How does a protein grip a surface where opposite charges sit side by side, with hydrophobic side chains scattered among them? A group that suits one neighbor may repel the next, and any polar atom that gets buried needs a partner to replace the water it loses. A nanobody faces this problem on the helices, strands and loops of our target, a tail assembly chaperone from Idiomarinaceae. None of these binders has been made or assayed, so every structure and outcome is a computed prediction.

Target sequence: MGFKFKRVNEITWPVTADVPQDGGKTEKHDFFCRFRYITRSEFNRLQALGEEALMRHVIVGVGETKEDIDTTEKTIREVTEVPYYTSAIYQAFLKVLIGAEAKN

Starting nanobody: QVQLQESGGGLVQAGGSLRLSCKASGIILDMNTTTWYRQAPGKERELVALIYTDDKGKTVDSVKGRFTISRDNVQNTVYLEMNNLKPEDTAVYYCNAYRREESVDYWGQGTQVTVSS

A model of the two together, with the target as the first chain:
């Protein structure tokens, strides 16, 4: 009997972004991002196309709660144009890839 | 019912050109990211090019400058223009459309491209 994979086709994960504020401070924005599964080789190919390509491919949606994920293309486009949100989502996605626990 | 139909494949000499088409029904391609993949015998399916809903297209490095992806919204069709074809481009080419609302990939049946030396 061969190795039995435990796979999840998509996963909803907590994300914390540090949103810049006037005066050199940041404010935390806690939200959820739903990601689609990709293999290591898919990750490498998408990463080579650039962070925008990787993010727009793996993000299924974002939401203030796990139960209310906005999957509209406009929202995904807007989020991926904002570097402090994209940076936070990318770090969360890396944790998903390696099986690291989300904090809290 | 969503259907994607690839066409335009065939046998071509190295250095030649082909244009692949992916015509869709039941899904609107200017509202969903469309991706071309290819799969050579004995290899994994690999991404070749994609086009976003805002018409940004990207191609992988191995085909950059040779392949161009575009969309005709009136025809609900995405194209892959392939120029300066090489034997290593030989593969079955698949069209994929991803519908985020359902979290579902839709695939065509594929079209064979064979590049002879």
């Amino acid at each position: 009997m061969g190795f039995k994979f435990k796979r999840v086709n998509e996963i909803t994960w907590p994300v914390t972004a540090d949103v810049p504020q006037d005066g050199g401070k940041t404010e935390k924005h806690d939200f959820f991002c739903r990601f689609r599964y990709i293999t290591r080789s898919e990750f490498n190919r998408l990463q080579a196309l650039g962070e925008e390509a990787l993010m727009r491919h793996v993000i299924v949606g974002v939401g203030e709660t796990k139960e209310d994920i906005d999957t509209t293309e406009k929202t995904i486009r807007e989020v991926t144009e904002v570097p402090y949100y994209t940076s936070a989502i990318y770090q969360a996605f890396l944790k998903v890839l390696i099986g690291a626990e989300a904090k809290n | 019912q969503v259907q994607l139909q690839e066409s335009g494949g065939g046998l071509v000499q190295a250095g030649g050109s082909l244009r692949l088409s992916c015509k869709a029904s039941g899904i609107i391609l200017d509202m969903n990211t469309t991706t071309w993949y290819r799969q050579a015998p004995g290899k994994e399916r690999e991404l070749v090019a994609l086009i976003y809903t805002d018409d940004k297209g990207k191609t992988v490095d191995s085909v950059k400058g040779r392949f161009t992806i575009s969309r005709d919204n009136v025809q609900n069709t995405v194209y892959l223009e392939m120029n300066n074809l090489k034997p290593e481009d030989t593969a079955v080419y698949y069209c994929n459309a991803y519908r985020r609302e359902e979290s579902v990939d839709y695939w065509g049946q594929g079209t064979q491209v064979t590049v002879s030396s």

Residues are numbered sequentially along each chain, without an antibody numbering scheme. Every change is made in the binder and judged against the current lead, initially the starting nanobody.

Round 1. What do p.Tyr98Ser, p.Glu101Asp and p.Asp105Tyr do together in CDR3?

Prediction: The combination is strongly deleterious. In the lead, Tyr98 packs against target Arg36 and Asp105 forms a salt bridge with it, while Glu101 only grazes target Thr71. The variant has no reliable pose. Losing both partners of Arg36 may be why, but the changes cannot be separated.

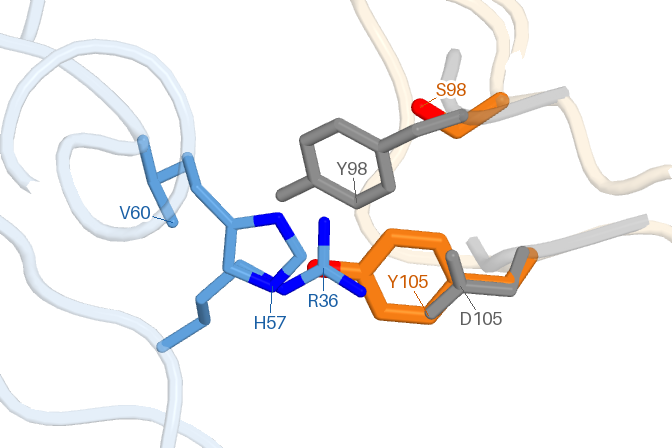
Changes p.Asp105Tyr and p.Tyr98Ser, overlaid on the earlier pose near target Arg36, His57 and Val60, with old side chains gray, new ones orange and target residues blue. Here and below, any dashes link polar atoms that lie close in one sampled model; the text goes by what most predictions agree on, which may be fewer bonds.

Round 2. How does p.Ser103Ile fare, further along CDR3?

Prediction: It is neutral. Serine hydrogen-bonds to target Glu10, whereas isoleucine packs against that residue and target Val60. The new packing seems to offset the lost bond.

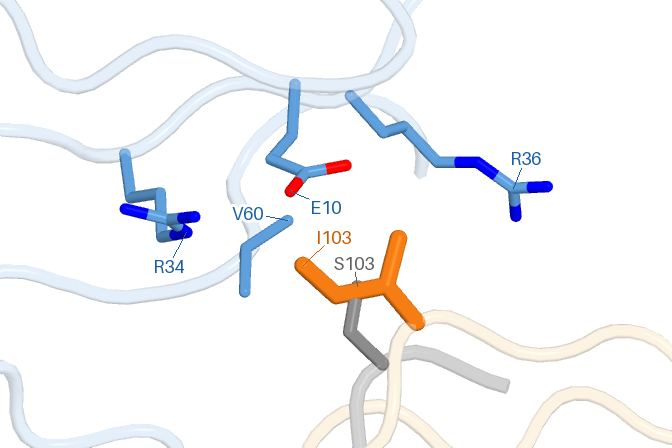
Change p.Ser103Ile with target Glu10, Arg36 and Val60.

Round 3. What follows from p.Thr53Arg and p.Lys58Arg in CDR2, with p.Arg100Val in CDR3?

Prediction: Together they are strongly deleterious, leaving no dependable pose. The lead's Thr53 touches target Glu73 and hydrogen-bonds to target Arg77, while Lys58 makes little contact. Arg100 hydrogen-bonds to the target backbone at Arg56 and Ile59, packs against Val60, Thr71 and Ile76, and pairs with Glu73. Valine could hardly replace all that, though the blame may be shared.

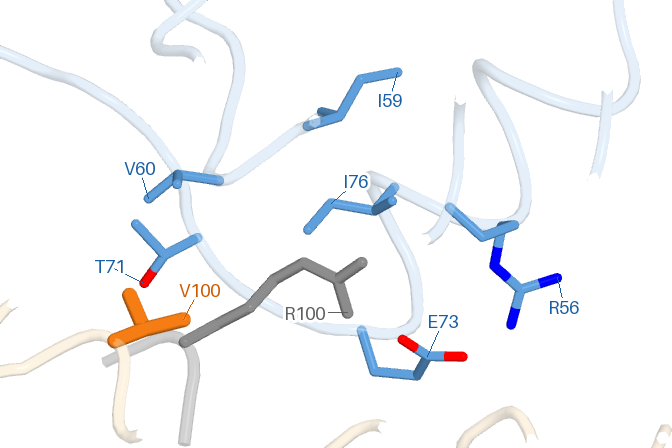
Change p.Arg100Val with target Arg56, Ile59, Val60, Thr71, Glu73 and Ile76.

Round 4. What about p.Tyr98Glu alone?

Prediction: This change is deleterious. Glutamate might in principle pair with target Arg36, but no convincing pose emerges. The tyrosine's broad packing surface probably serves better than a charge.

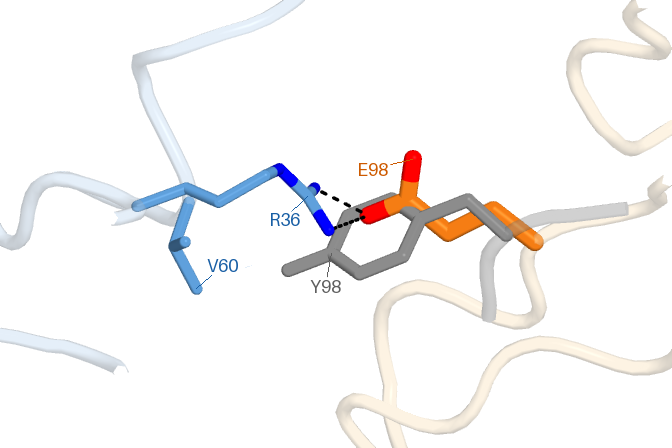
Change p.Tyr98Glu beside target Arg36 and Val60.

Round 5. What happens with p.Arg100Ser?

Prediction: The effect is deleterious, and the pose becomes uncertain. Serine can hydrogen-bond, but it is uncharged and presumably too short to reach both the target backbone and target Glu73.

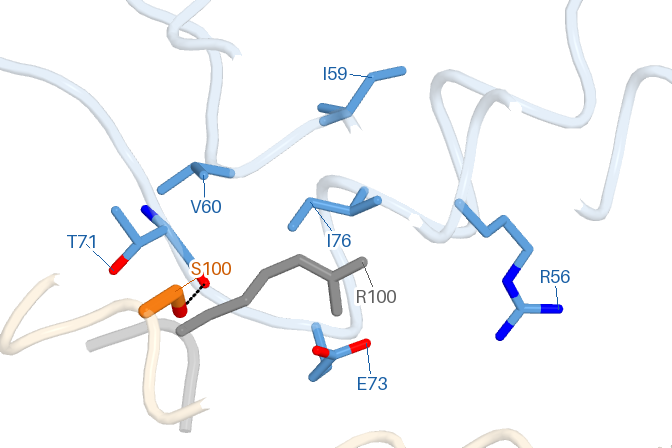
Change p.Arg100Ser among target Arg56, Ile59 and Glu73.

Round 6. How does p.Ser103Val compare with the lead?

Prediction: It is neutral. The hydrogen bond to target Glu10 gives way to packing on target Arg36 and Val60. Elsewhere, binder Lys58 settles against target Ala53, while binder Tyr52 loses its hydrogen bond to that residue's backbone.

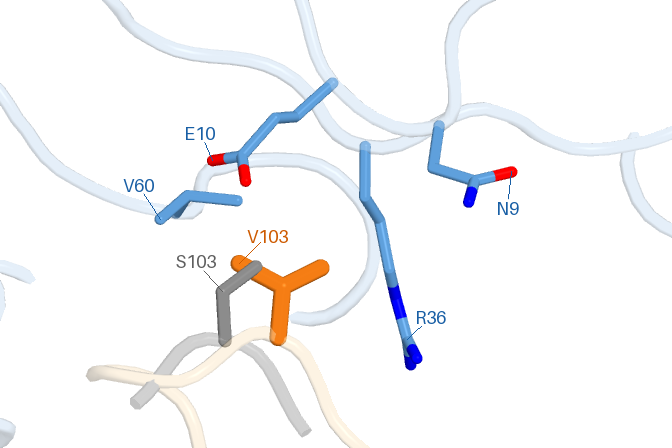
Change p.Ser103Val with target Glu10, Arg36 and Val60.

Round 7. What does p.Tyr52Phe, which removes a hydroxyl from CDR2, do?

Prediction: It is beneficial, and the variant becomes the current lead. Tyrosine hydrogen-bonds to the backbone of target Ala53 and rests on target Arg56; phenylalanine packs against both. A helical backbone is largely satisfied by its own hydrogen bonds, so the hydroxyl may not have repaid the cost of shedding water.

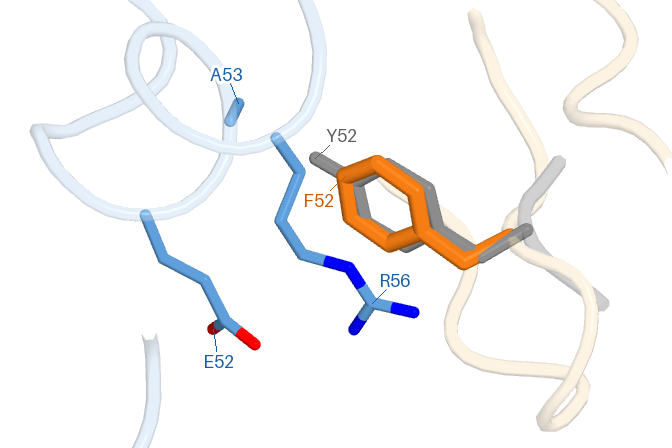
Change p.Tyr52Phe against target Glu52, Ala53 and Arg56.

Round 8. Next door, what is the effect of p.Thr53Lys?

Prediction: The change is deleterious. Lysine still packs on target Glu73, but forms no salt bridge there and gives up threonine's hydrogen bond to target Arg77. Binder Asp54 gains a salt bridge to Arg77 while binder Lys56 loses one to target Glu81. A long cation may fit poorly here.

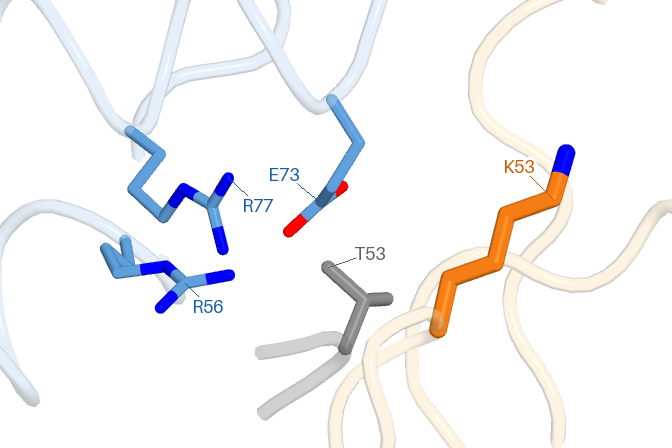
Change p.Thr53Lys with target Arg56, Glu73 and Arg77.

Round 9. How does p.Lys56Leu play out in CDR2?

Prediction: The outcome is neutral. Lysine bridges to target Glu52 and Glu81 but also lies near the positive target Arg56. Leucine makes scant contact, and binder Thr53 loses its bond to target Arg77. The lost attraction and relieved repulsion may roughly cancel.

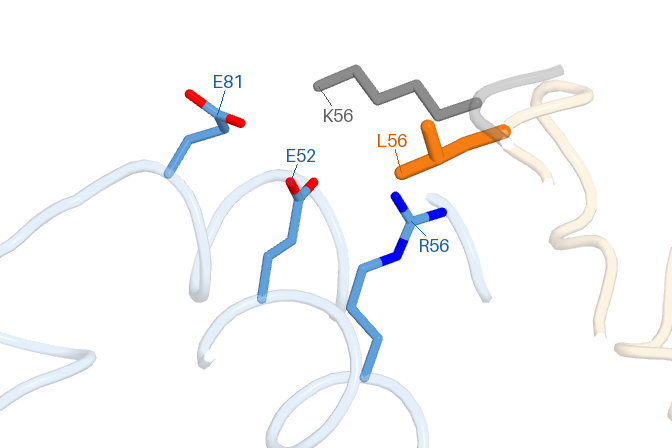
Change p.Lys56Leu near target Glu52, Arg56 and Glu81.

Round 10. What does the aromatic ring of p.Arg100Tyr bring?

Prediction: It is strongly deleterious, with no trustworthy pose. Tyrosine offers bulk, but neither a charge for target Glu73 nor arginine's several hydrogen-bond donors. Size alone appears insufficient.

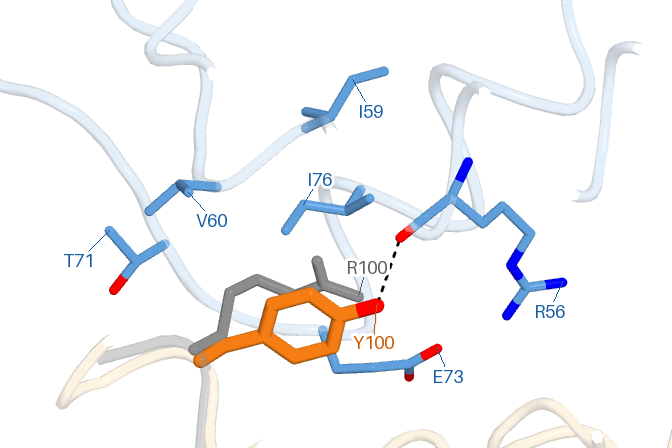
Change p.Arg100Tyr among target Arg56, Ile59, Glu73 and Ile76.

Round 11. What comes of combining p.Lys58Phe, p.Tyr98Leu and p.Glu101Arg?

Prediction: The set is beneficial, and all three enter the current lead. Lys58 only brushed target Leu49, whereas Phe58 packs against target Leu49, Glu52 and Ala53. Leu98 keeps the contact with target Arg36, and Arg101 approaches the like-charged target Arg34.

The pose also shifts. Binder Leu47 meets target Arg45, binder Phe52 reaches target His57, and binder Thr53 now hydrogen-bonds to target Glu73 instead of Arg77. Covering the helix's nonpolar face is a plausible gain, but no single change can take the credit.

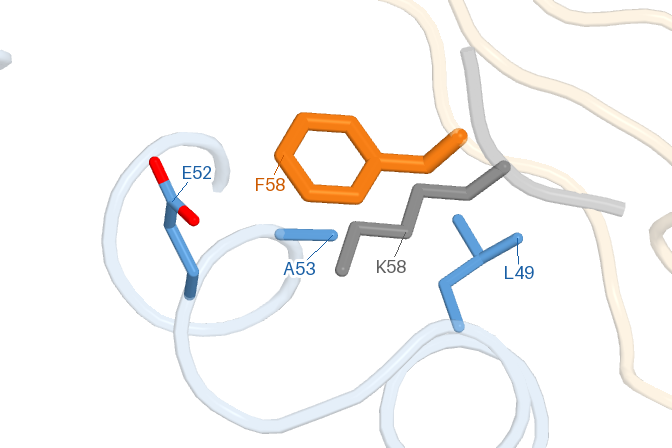
Change p.Lys58Phe against target Leu49, Glu52 and Ala53.

Round 12. How do p.Phe52Trp, p.Thr53Pro and p.Asp54Arg act together in CDR2?

Prediction: They are strongly deleterious, and no reliable pose remains. Tryptophan enlarges an already well-packed ring, proline removes the hydroxyl bonded to target Glu73, and arginine reverses a charge paired with target Arg56 and Arg77. Any of these could contribute.

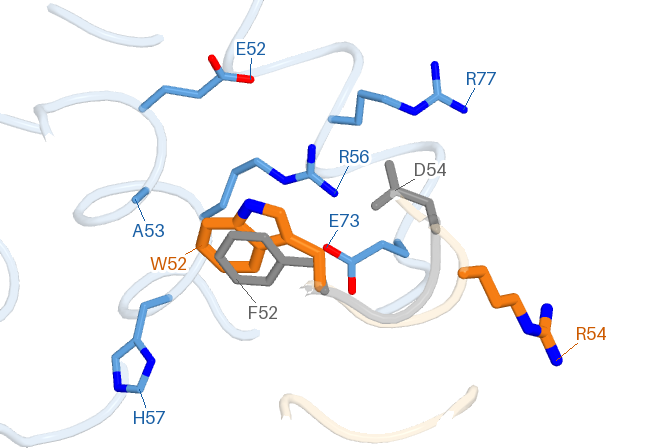
Changes p.Phe52Trp and p.Asp54Arg, overlaid on the earlier pose with target Ala53, Arg56, His57, Glu73 and Arg77.

Round 13. And p.Asp54Ser on its own?

Prediction: This is strongly deleterious, leaving the pose unresolved. Aspartate links target Arg56 and Arg77, one on each of two helices. Those salt bridges apparently far outweigh its closeness to the negative target Glu73.

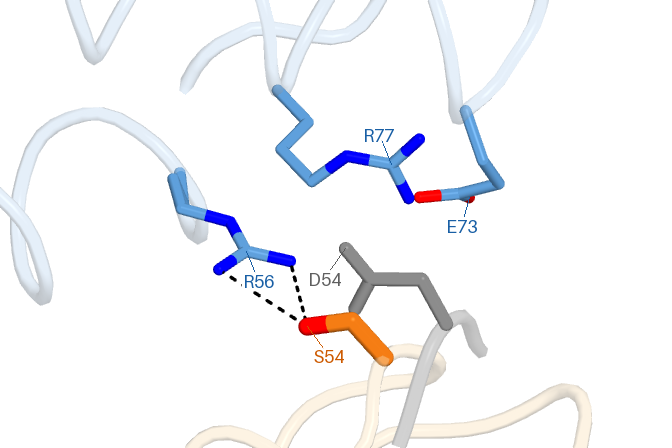
Change p.Asp54Ser with target Arg56, Glu73 and Arg77.

Round 14. Where does p.Phe58Asn take us?

Prediction: The change is strongly deleterious, again without a credible pose. A small polar amide probably cannot cover target Leu49, Glu52 and Ala53 as the ring does, suggesting that the current lead relies on this packing.

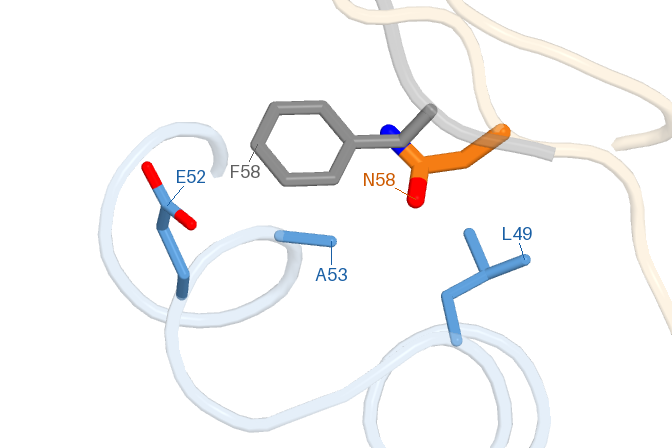
Change p.Phe58Asn beside target Leu49, Glu52 and Ala53.

Round 15. What does p.Arg99Met do in CDR3?

Prediction: It is strongly deleterious. Both side chains merely skim target Arg36, so direct contacts do not explain this. Binder Lys56 gains a salt bridge to target Glu52, but binder Arg100 loses its backbone hydrogen bond to target Arg36, and framework Val60 leaves target Ala48. Perhaps Arg99 helps shape the loop.

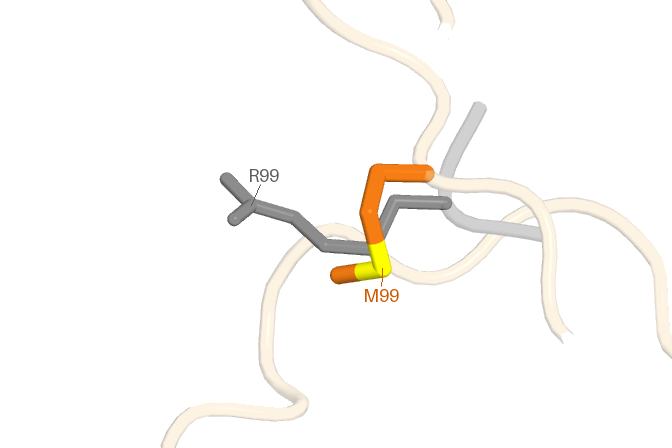
Change p.Arg99Met, with no target residue close enough to draw.

Round 16. What results from p.Phe52Leu, p.Thr53Asp and p.Phe58Leu?

Prediction: The trio is strongly deleterious. The binder shifts, so that Leu52 lies against target Glu42, Leu46 and His57, Asp53 pairs with target Arg36, and Leu58 keeps only target Leu49. Binder Asp54 loses its salt bridge to target Arg56. The new contacts seem poor compensation, though individual effects are unknown.

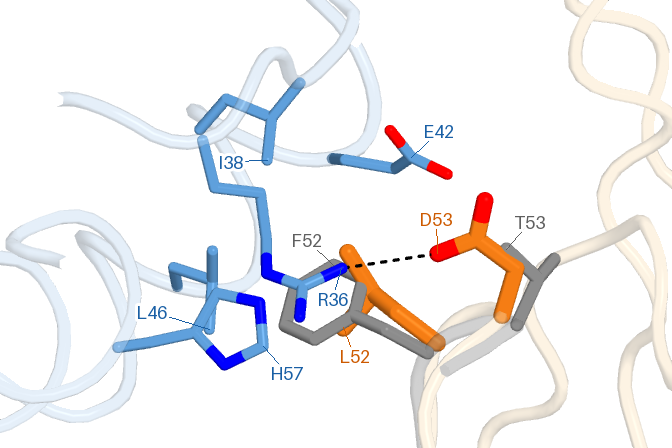
Changes p.Phe52Leu and p.Thr53Asp, with the old binder overlaid on the new pose near target Arg36, Glu42, Leu46 and His57.

Round 17. How does p.Thr53Ile, which keeps the branched shape, perform?

Prediction: It is deleterious. Packing replaces the hydrogen bond to target Glu73. Binder Arg100 loses its hold on target Ile59 and Ile76, and although it gains a bond to the backbone of target Thr71 and binder Lys56 gains salt bridges, these seem not to compensate. As with lysine, threonine's small size or hydroxyl may be missed.

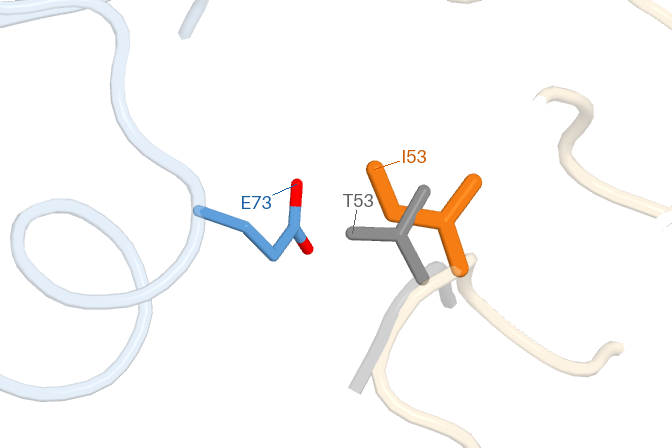
Change p.Thr53Ile beside target Glu73.

Round 18. What happens when p.Glu102Gly removes a CDR3 side chain?

Prediction: The change is beneficial and joins the current lead. The backbone hydrogen bond to target Glu10 persists, and framework Tyr37 gains a hydrogen bond to target Glu42. Glycine may help by removing a negative charge near Glu10 or by letting the loop turn more easily.

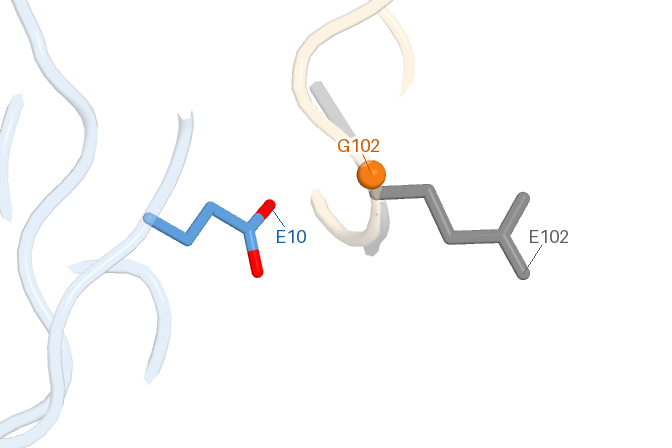
Change p.Glu102Gly beside target Glu10.

Round 19. What do p.Thr53Ile, p.Leu98Tyr and p.Gly102Glu do in combination?

Prediction: They are strongly deleterious. Tyr98 keeps the packing on target Arg36 and adds a hydrogen bond to target Glu10, but Glu102 has no lasting contact and Ile53 cannot hydrogen-bond to target Glu73. The framework's contacts with target Arg45 also rearrange. Earlier rounds disfavor both Ile53 and Glu102, so tyrosine's share is unclear.

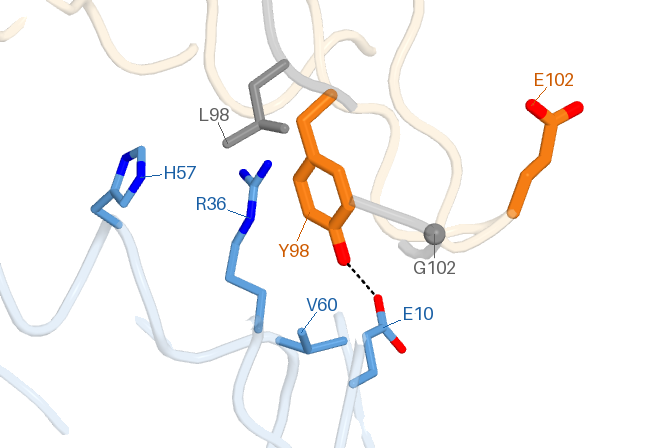
Changes p.Leu98Tyr and p.Gly102Glu with target Glu10, Arg36, His57 and Val60.

The best design overall comes from round 18 and carries p.Tyr52Phe, p.Lys58Phe, p.Tyr98Leu, p.Glu101Arg and p.Glu102Gly. It is predicted to be far better than the start, with a confidently modelled interface.

Final nanobody: QVQLQESGGGLVQAGGSLRLSCKASGIILDMNTTTWYRQAPGKERELVALIFTDDKGFTVDSVKGRFTISRDNVQNTVYLEMNNLKPEDTAVYYCNALRRRGSVDYWGQGTQVTVSS

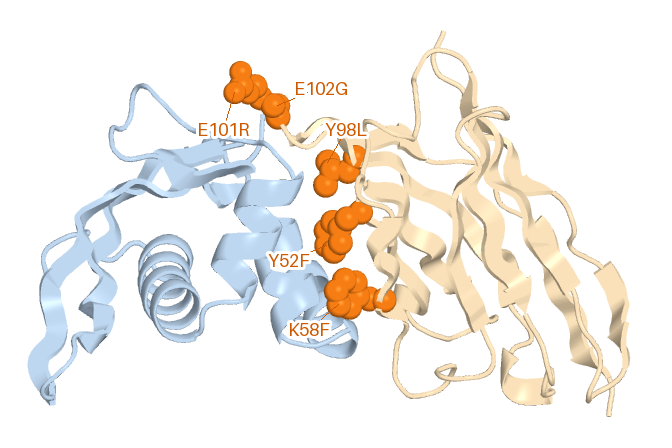
The final complex, with the target pale blue, the binder pale orange and side chains that differ from the start as orange spheres.

So what does this target want? The predictions favor nonpolar cover for the helix running through target Leu49, Ala53 and His57, supplied by phenylalanines at binder positions 52 and 58 and supported by binder Leu47, Leu50 and Val60. They also favor precisely placed polar groups: binder Asp54 between target Arg56 and Arg77, binder Thr53 at target Glu73, and binder Arg100 reaching both Glu73 and the target backbone.

Along the target's strands, they favor a packing side chain at binder position 98, glycine at 102 and a retained Arg99, despite its minimal contact. Binder positions 56 and 103 tolerated the hydrophobic replacements tried in earlier leads. The predictions argue against replacing Arg100 or Asp54, enlarging Thr53, or putting asparagine at 58 or glutamate at 98.